# Reading a minibinder's interface with a DNA glycosylase

The binder covers a largely acidic surface of 8-oxoguanine DNA glycosylase/AP lyase from the Bacteroidota/Chlorobiota group. Here, helices bearing glutamates, serines, an aspartate and some arginine flank a loop that offers a nonpolar valine and proline.

Target sequence: MMKGSAQKSELETLKRLYRKKRSAIRERLSEFSSVPTSEYFYELAYCLLTPQSSAVHADRAVETLRSHLFSEQGGNPEQLLRNPAHYIRFHRTKARHLLLARAGFPAVLQALSNGRPAGEVREWLVKNVKGLGYKEATHFLRNIGKNNGLAILDRHILRNLKRYGSIRSVPKALTRRKYLAIEQRFKAFSQQIGIPPDELDLLFWSTETGEIRK

The binder is a 70-residue miniprotein that meets this surface with its first two helices.

Starting sequence: RSLVRRAKTASALFRAAKRLRKSGGARAERGFEEFYRQRRRYSRSRSSSSSSERRELFRAMRRAAERMER

Predicted complex (target, then binder):
């Protein structure tokens, strides 16, 4: 069949790209696992700022927060988020979420160090960190090297799962139940093609953007 | 012999900084924190920054690694 042949060709192209990029992907993963604990708050802040805002603007906003020693000294971040050069959509709400995250950050550190499975840590984060959904919590865990195979189900990942037949459609919204179900399909596809989930995440991002995921 | 001086790429600098971090102590850890911040900025500059800006970020990352080695 024309479809089956095209999918085989695309899959073989993906595997060839993986072999080419595997070293860079693994180095990027090593960077996530090398993040110092003193930087964890700012990785959380990044994930609180990216929803409906550009990654570039979120990065710039986090650098501004860091230069003002927000983690150490607090203050009201609202004006720092309002900067026209890297404006953050919903900046008042996100400023409130940052303040709550700062105040609750010792509990976040404790949840990260309890030896619990990554899935249980994610459930805790979603429940206890205002502004953090499943995608954002998984992104945070991956950015500090603690997601242990949990998947960031962003638009790039969902489109690729559809492309390779793991899901029939890209859902408009993800409930908890749908997130977990699609995550299991991602893990199954990862196992089927012999590419670990964290490496496959970065590989798919690379095929969409030409860069290893930030 | 200098690991940092021989490192010609961002990847080589990262590997050098990780080795220097393993030498231990609060000084090595603080040095790696500064290196990490510069590498994060460098890694994020690829798609959104001029080549001049990227070169300056690379030099900042190298200087942080050099401070770890001293």
């Amino acid at each position: 069949m024309m479809k089956g042949s095209a999918q085989k060709s695309e899959l073989e192209t993906l595997k060839r790209l993986y072999r080419k990029k595997r070293s860079a992907i693994r180095e990027r993963l090593s960077e996530f696992s090398s993040v110092p604990t003193s930087e964890y708050f700012y990785e959380l802040a990044y994930c609180l700022l990216t929803p409906q805002s550009s990654a570039v603007h979120a990065d710039r906003a986090v650098e501004t927060l860091r230069s003002h020693l927000f983690s150490e000294q607090g203050g009201n971040p609202e004006q720092l988020l309002r900067n026209p050069a890297h404006y953050i959509r919903f900046h008042r709400t996100k400023a409130r979420h940052l303040l709550l995250a700062r105040a609750g950050f010792p509990a976040v550190l404790q949840a990260l160090s309890n030896g619990r499975p990554a899935g249980e840590v994610r459930e805790w984060l979603v429940k206890n960190v205002k502004g953090l959904g499943y995608k954002e919590a998984t992104h945070f865990l991956r950015n500090i090297g603690k997601n242990n195979g949990l998947a960031i189900l962003d638009r790039h990942i969902l489109r690729n799962l559809k492309r390779y037949g793991s899901i029939r459609s890209v859902p408009k919204a993800l409930t908890r139940r749908k997130y977990l179900a699609i995550e299991q399909r991602f893990k199954a596809f990862s196992q089927q093609i012999g590419i670990p989930p964290d490496e496959l995440d970065l590989l798919f991002w690379s095929t969409e953007t030409g860069e290893i995921r930030k | 012999r200098s690991l940092v001086r021989r490192a010609k790429t961002a990847s080589a600098l990262f590997r050098a900084a990780k080795r220097l971090r393993k030498s231990g102590g609060a000084r090595a850890e603080r040095g790696f924190e500064e290196f990490y911040r510069q590498r994060r900025r460098y890694s994020r500059s690829r798609s959104s920054s001029s080549s001049s800006e990227r070169r300056e970020l690379f030099r900042a990352m190298r200087r942080a690694a050099e401070r770890m080695e001293r």

All structures and outcomes here come from computation, not laboratory measurement. Every mutation is made in the binder, and each mutant is built on and compared with the best design so far.

## Mutant 1

In helix 1, arginine 15 goes to asparagine and arginine 21 to glycine. Arg15 grazes the target's Glu27, and Arg21 hydrogen-bonds to the backbone of its Ser34. With these changes, would the binder be predicted to hold on more firmly?

No, the predicted hold is less firm. Neither new residue keeps a steady contact. The lost hydrogen bond may matter, as may glycine's tendency to loosen helices, but the mutations cannot be judged separately.

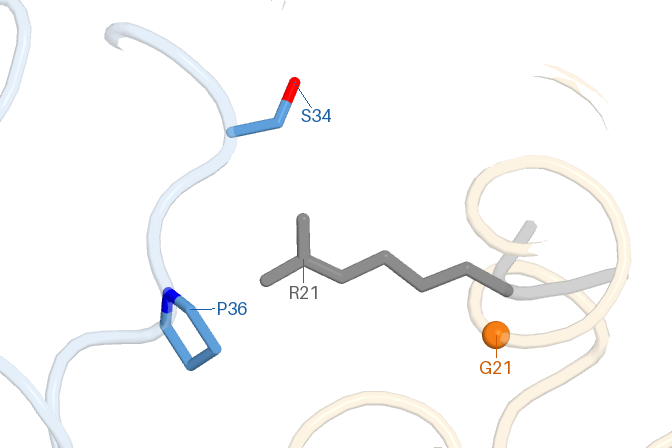
Arginine 21 to glycine beside target Ser34 and Pro36, with the old side chain gray, the new one orange and target residues blue. Here and below, any dashes link polar atoms that lie close in one sampled model; some don't hold up in repeat predictions, and the text doesn't count them.

## Mutant 2

Lysine 18, hydrogen-bonded to the target's Ser30, changes to arginine. In helix 2, phenylalanine 32, resting on the target's Ser34 and Pro36, changes to tyrosine. Does this pair reduce predicted binding?

No, it increases it, and both mutations are carried forward. Arg18 lies against target Ser34 and hydrogen-bonds to it. Tyr32 keeps the ring's contacts and adds a hydrogen bond to that serine's backbone. Converging on the serine probably helps, though neither mutation can take the credit alone.

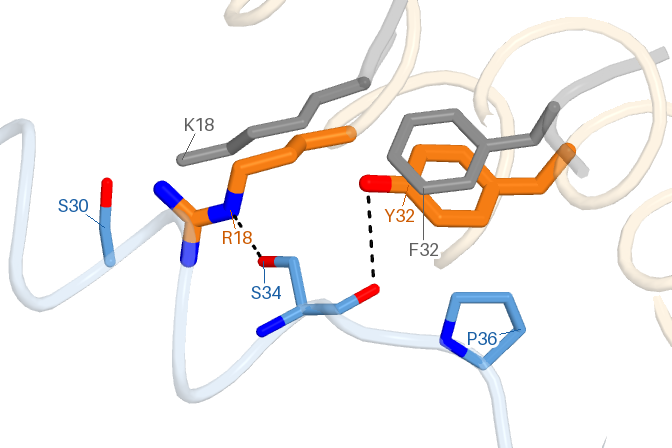
Phenylalanine 32 to tyrosine and lysine 18 to arginine, with target Ser30, Ser34 and Pro36.

## Mutant 3

Phenylalanine 14 changes to histidine and arginine 21 to methionine. Phe14 nestles among the target's Glu27, Ser30, Glu31 and Ser34, while Arg21 bonds to the Ser34 backbone. Which is predicted to bind more tightly, this mutant or the best design so far?

The best design so far, by a wide margin. His14 touches only target Glu31, and Met21 has no lasting contact. A smaller, more polar ring likely covers the target helix poorly, and methionine's side chain cannot donate the hydrogen bond.

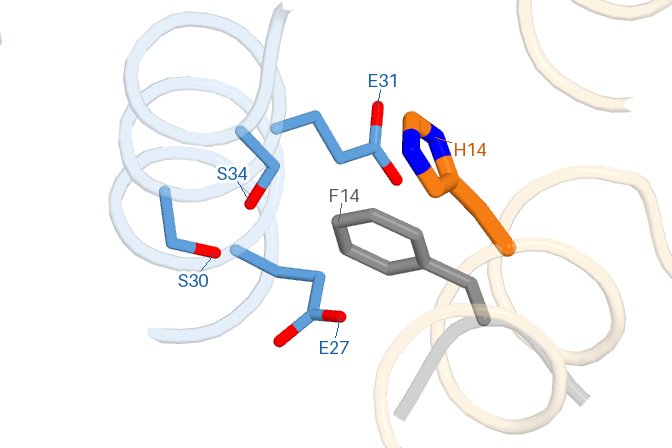
Phenylalanine 14 to histidine, with target Glu27, Ser30, Glu31 and Ser34.

## Mutant 4

In helix 2, Arg39 forms a salt bridge with the target's Glu31. Is there any predicted binding penalty for changing arginine 39 to lysine?

None; it is a bonus, and Lys39 joins the best design so far. It keeps the salt bridge and also lies against target Glu31. Its slimmer tip may let the same charge fit more snugly.

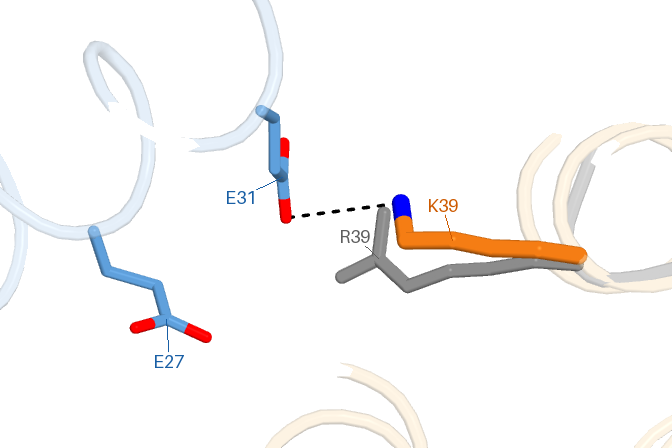
Arginine 39 to lysine, with target Glu27 and Glu31.

## Mutant 5

Arginine 21, bonded to the target's Ser34 backbone, changes to tryptophan. Arginine 44 in helix 2, salt-bridged to the target's Asp59 and Glu63, changes to leucine. Would this binder be expected to grip more firmly?

No, the expected grip is weaker. Trp21 leans on target Ser34 and Leu44 on target Asp59 and Glu63, without the hydrogen bond or salt bridges. Binder Lys39 and Arg46 also sit near the like-charged target Arg213. Any of these changes could contribute.

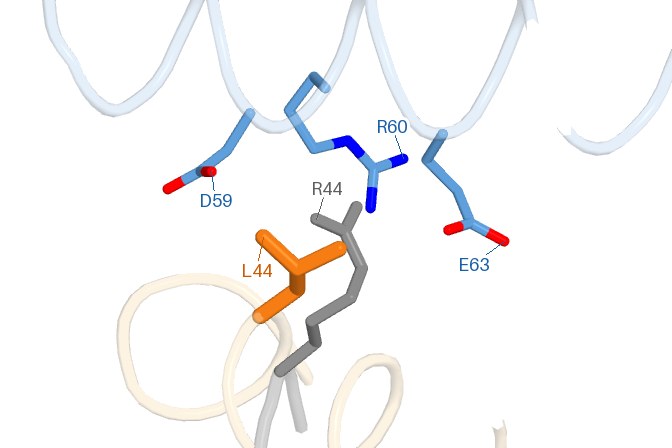
Arginine 44 to leucine, with target Asp59, Arg60 and Glu63.

## Mutant 6

Arginine 44 to leucine is now paired with serine 47 to lysine. Arg44 bridges to the target's Asp59 and Glu63, while Ser47, in a loop, has no regular partner. Do these mutations reduce modelled binding?

Yes, they reduce it. Leu44 rests on target Glu63, and Lys47 only brushes target Val56. Farther away, binder Arg18 trades its hydrogen bond with target Ser34 for links to target Glu27 and Ser30. The cost may therefore involve changes across the interface.

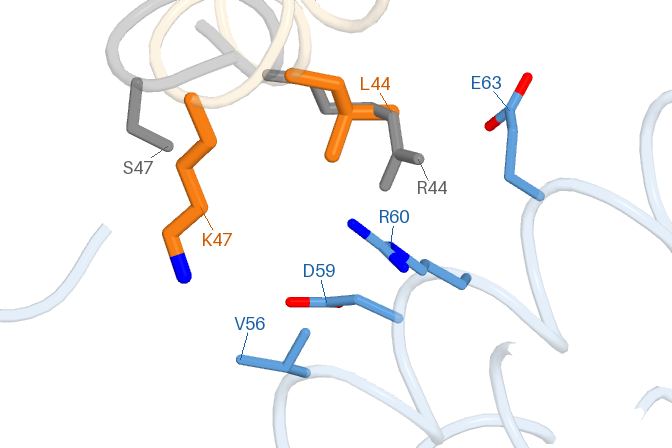
Arginine 44 to leucine and serine 47 to lysine, with target Val56, Asp59, Arg60 and Glu63.

## Mutant 7

Tyrosine 32, which covers the target's Ser34 and Pro36 and bonds to that serine's backbone, changes to arginine. Between this mutant and the best design so far, which is computed to bind more tightly?

The best design so far wins easily. The mutant cannot be placed reliably on the target, so its contacts are unknown. Arginine can donate hydrogen bonds, but probably cannot replace an aromatic ring lying against proline.

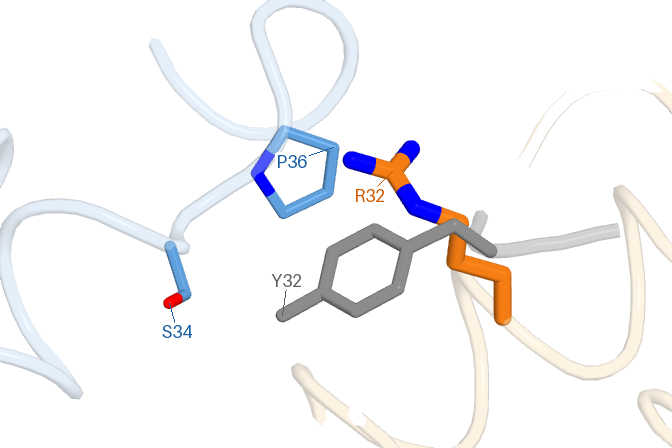
Tyrosine 32 to arginine, with target Ser34 and Pro36.

## Mutant 8

Arginine 21 changes to histidine and tyrosine 32 to leucine. Both original residues bond to the target's Ser34 backbone, and Tyr32 also lies over its Pro36. Is any binding penalty predicted?

Yes, a heavy one. Neither replacement stays in contact, the binder shifts, and its Phe14 and Arg18 no longer rest on target Ser34. Together, the original residues appear to help seat the binder beside the loop.

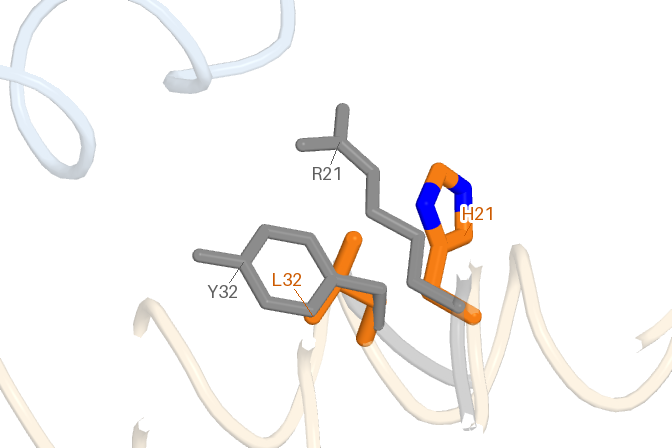
Tyrosine 32 to leucine and arginine 21 to histidine, with the old binder laid onto the new pose and no target residue close enough to draw.

## Mutant 9

Serine 11, which skims the target's Glu27, changes to arginine. Arginine 40, salt-bridged to the target's Glu63 but pressed against its like-charged Arg66, changes to tryptophan. Would the modelled hold be firmer with these substitutions?

No, far less firm. Arg11 still only skims target Glu27. Trp40 lies on target Glu63 and Arg66 without a salt bridge, and binder Lys39 loses its bridge to target Glu31. The lost charge pairing plausibly outweighs any relief from repulsion, though neither mutation is tested alone.

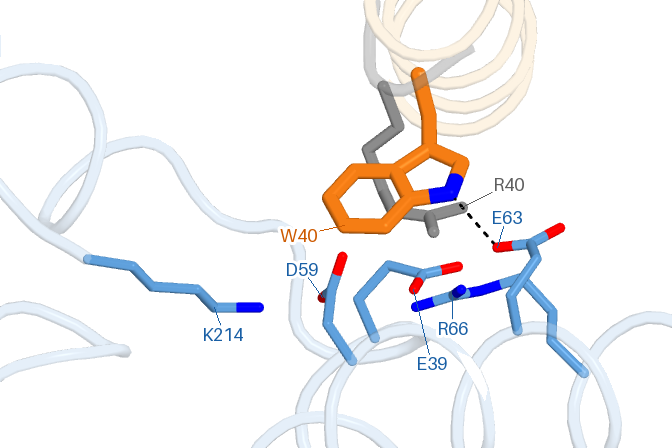
Arginine 40 to tryptophan, with target Glu39, Asp59, Glu63 and Arg66.

## Mutant 10

Tyrosine 36 changes to lysine and lysine 39 to tyrosine. From helix 2, Tyr36 covers the target's Val35, Pro36 and Glu39, while Lys39 pairs with the target's Glu31. Does the swap reduce predicted binding?

Yes, sharply. No dependable bound arrangement emerges. The binder's composition is unchanged, so placement seems to be what counts: a ring by the nonpolar loop and a positive charge by the glutamate.

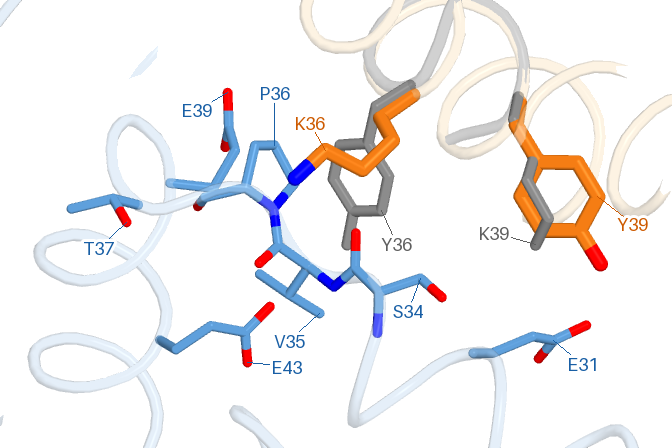
Tyrosine 36 to lysine and lysine 39 to tyrosine, laid onto the earlier design's pose, with target Glu31, Val35, Pro36 and Glu39.

## Mutant 11

Tyrosine 36, on the target's Val35, Pro36 and Glu39, changes to arginine, as does lysine 39, the partner of target Glu31. Compare this mutant with the best design so far: which has the tighter predicted binding?

The best design so far, by a long way. The mutant's position on the target is uncertain. Earlier designs form an interface with Arg39, so losing Tyr36 is the likelier main cause.

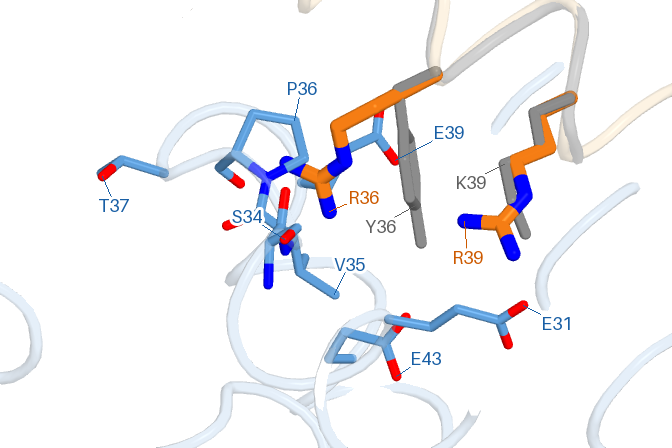
Tyrosine 36 to arginine and lysine 39 to arginine, laid onto the earlier design's pose, with target Glu31, Val35, Pro36 and Glu39.

## Mutant 12

Binder Lys22, in helix 1, makes no consistent contact with the target. Does changing lysine 22 to alanine carry any computed binding penalty?

None, and no bonus either, so the mutation is not kept. Ala22 also finds no partner, which suggests that this position contributes little to the interface.

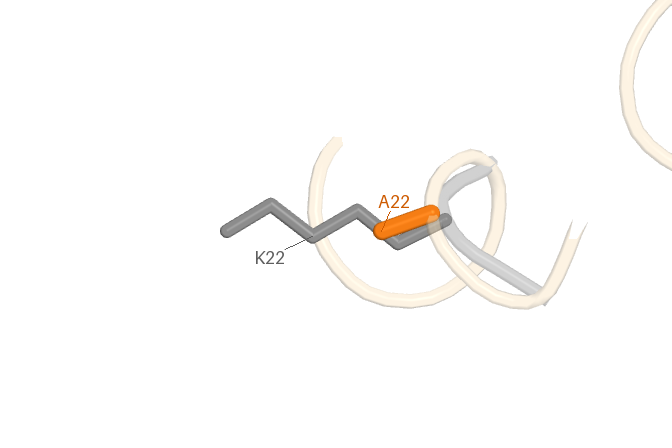
Lysine 22 to alanine, with no target residue near enough to draw.

## Mutant 13

Arginine 44, with its salt bridges to the target's Asp59 and Glu63, changes to leucine on its own. Would the binder be predicted to hold on more firmly?

No, about as firmly as before, and Arg44 stays. Leu44 rests on target Asp59. Binder Tyr36 gains a hydrogen bond to target Glu43, and binder Arg37 a salt bridge to target Glu39, perhaps offsetting the lost bridges. The penalties in mutants 5 and 6 thus seem to depend on Trp21 and Lys47, alone or combined with Leu44.

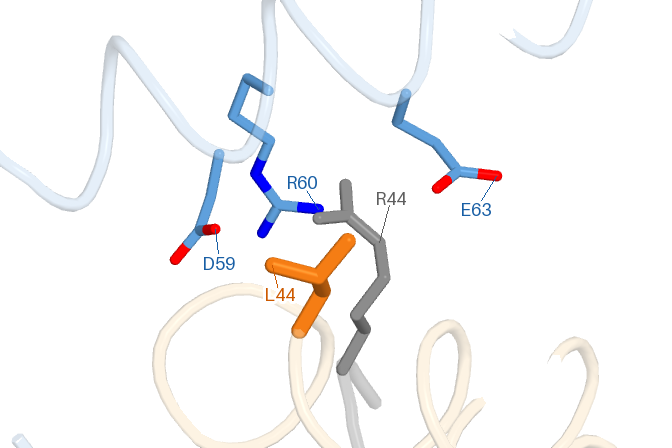
Arginine 44 to leucine, with target Asp59, Arg60 and Glu63.

## Mutant 14

Binder Tyr36 spreads across the target's Val35, Pro36 and Glu39. Does changing tyrosine 36 to asparagine reduce expected binding?

Yes, greatly, and the binder has no trustworthy placement. This single mutation shows that the position matters in itself. Like lysine and arginine, asparagine lacks the broad aromatic face that probably suits the target's valine and proline.

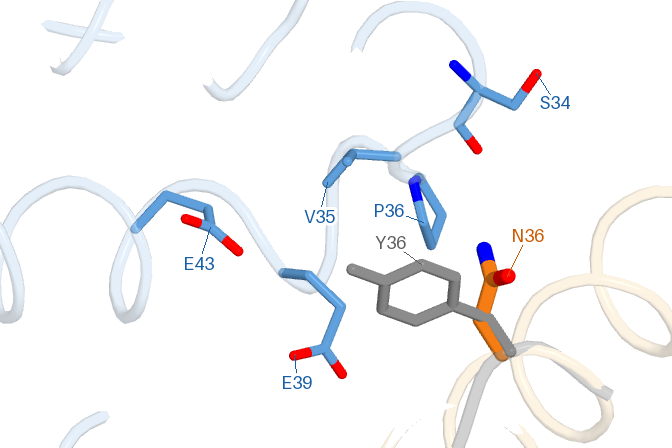
Tyrosine 36 to asparagine, laid onto the earlier design's pose, with target Ser34, Val35, Pro36, Glu39 and Glu43.

## Mutant 15

Serine 11 changes to arginine and phenylalanine 14 to serine. Ser11 just reaches the target's Glu27, while Phe14 sits against its Glu27, Ser30, Glu31 and Ser34. Is there any predicted cost to binding?

Yes, a large one. Arg11 now lies against target Glu27, but Ser14 only grazes target Glu27 and Glu31. Salt bridges rearrange, and binder Arg18 loses its hydrogen bond to target Ser34. As in mutant 3, losing the phenyl ring is a likely cause, although both mutants carry another change.

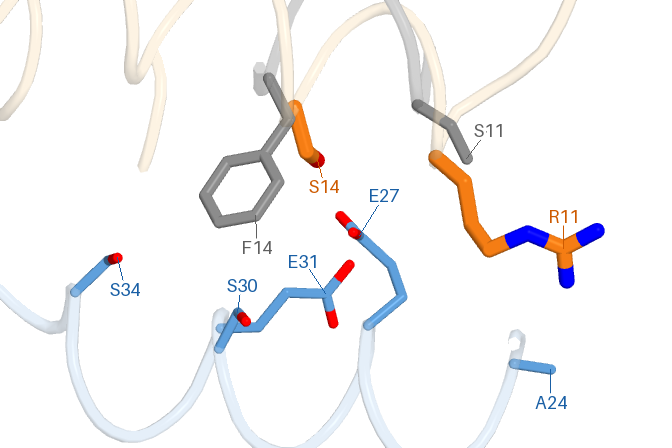
Phenylalanine 14 to serine and serine 11 to arginine, with target Glu27, Ser30, Glu31 and Ser34.

## The best design overall

Mutant 4 is the best design and is predicted to bind better than the start. It carries lysine 18 to arginine, phenylalanine 32 to tyrosine and arginine 39 to lysine.

Final sequence: RSLVRRAKTASALFRAARRLRKSGGARAERGYEEFYRQKRRYSRSRSSSSSSERRELFRAMRRAAERMER

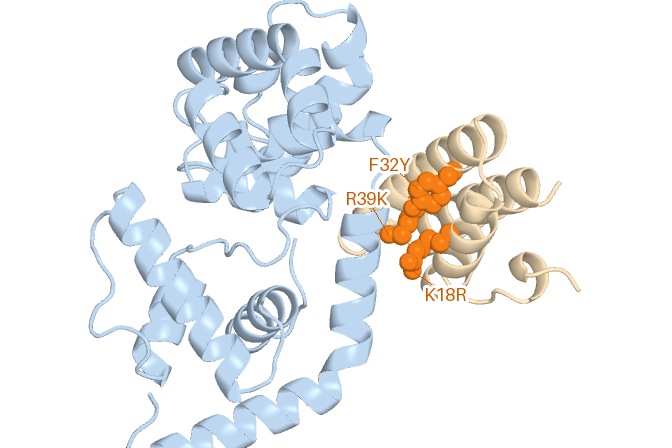
The whole final complex, with the target pale blue, the binder pale orange and the side chains that differ from the start as orange spheres.

## What this target wants from a binder

The predictions favor aromatic rings on and beside the target's loop: binder Tyr36 on target Val35 and Pro36, and binder Tyr32 on target Ser34 and Pro36. Single mutations support both. Binder Phe14, against the target helix from Glu27 to Ser34, also appears important, on the evidence of paired mutations.

Around these rings, the predictions favor hydrogen-bond donors and positive charges. Binder Arg18 and Arg21 engage target Ser34, though neither is tested alone, and lysine outperforms arginine at binder position 39, opposite target Glu31. Binder Arg15 and Arg40 pair with target Glu27 and Glu63, respectively. Not every charge is needed, since the binder tolerates leucine at 44 or alanine at 22.

Above all, the predictions argue against trading the rings for small, polar or charged side chains, even positive ones on this acidic surface. More tentatively, they discourage giving up the backbone hydrogen bond from binder position 21 or exchanging the salt bridge at 40 for bulk.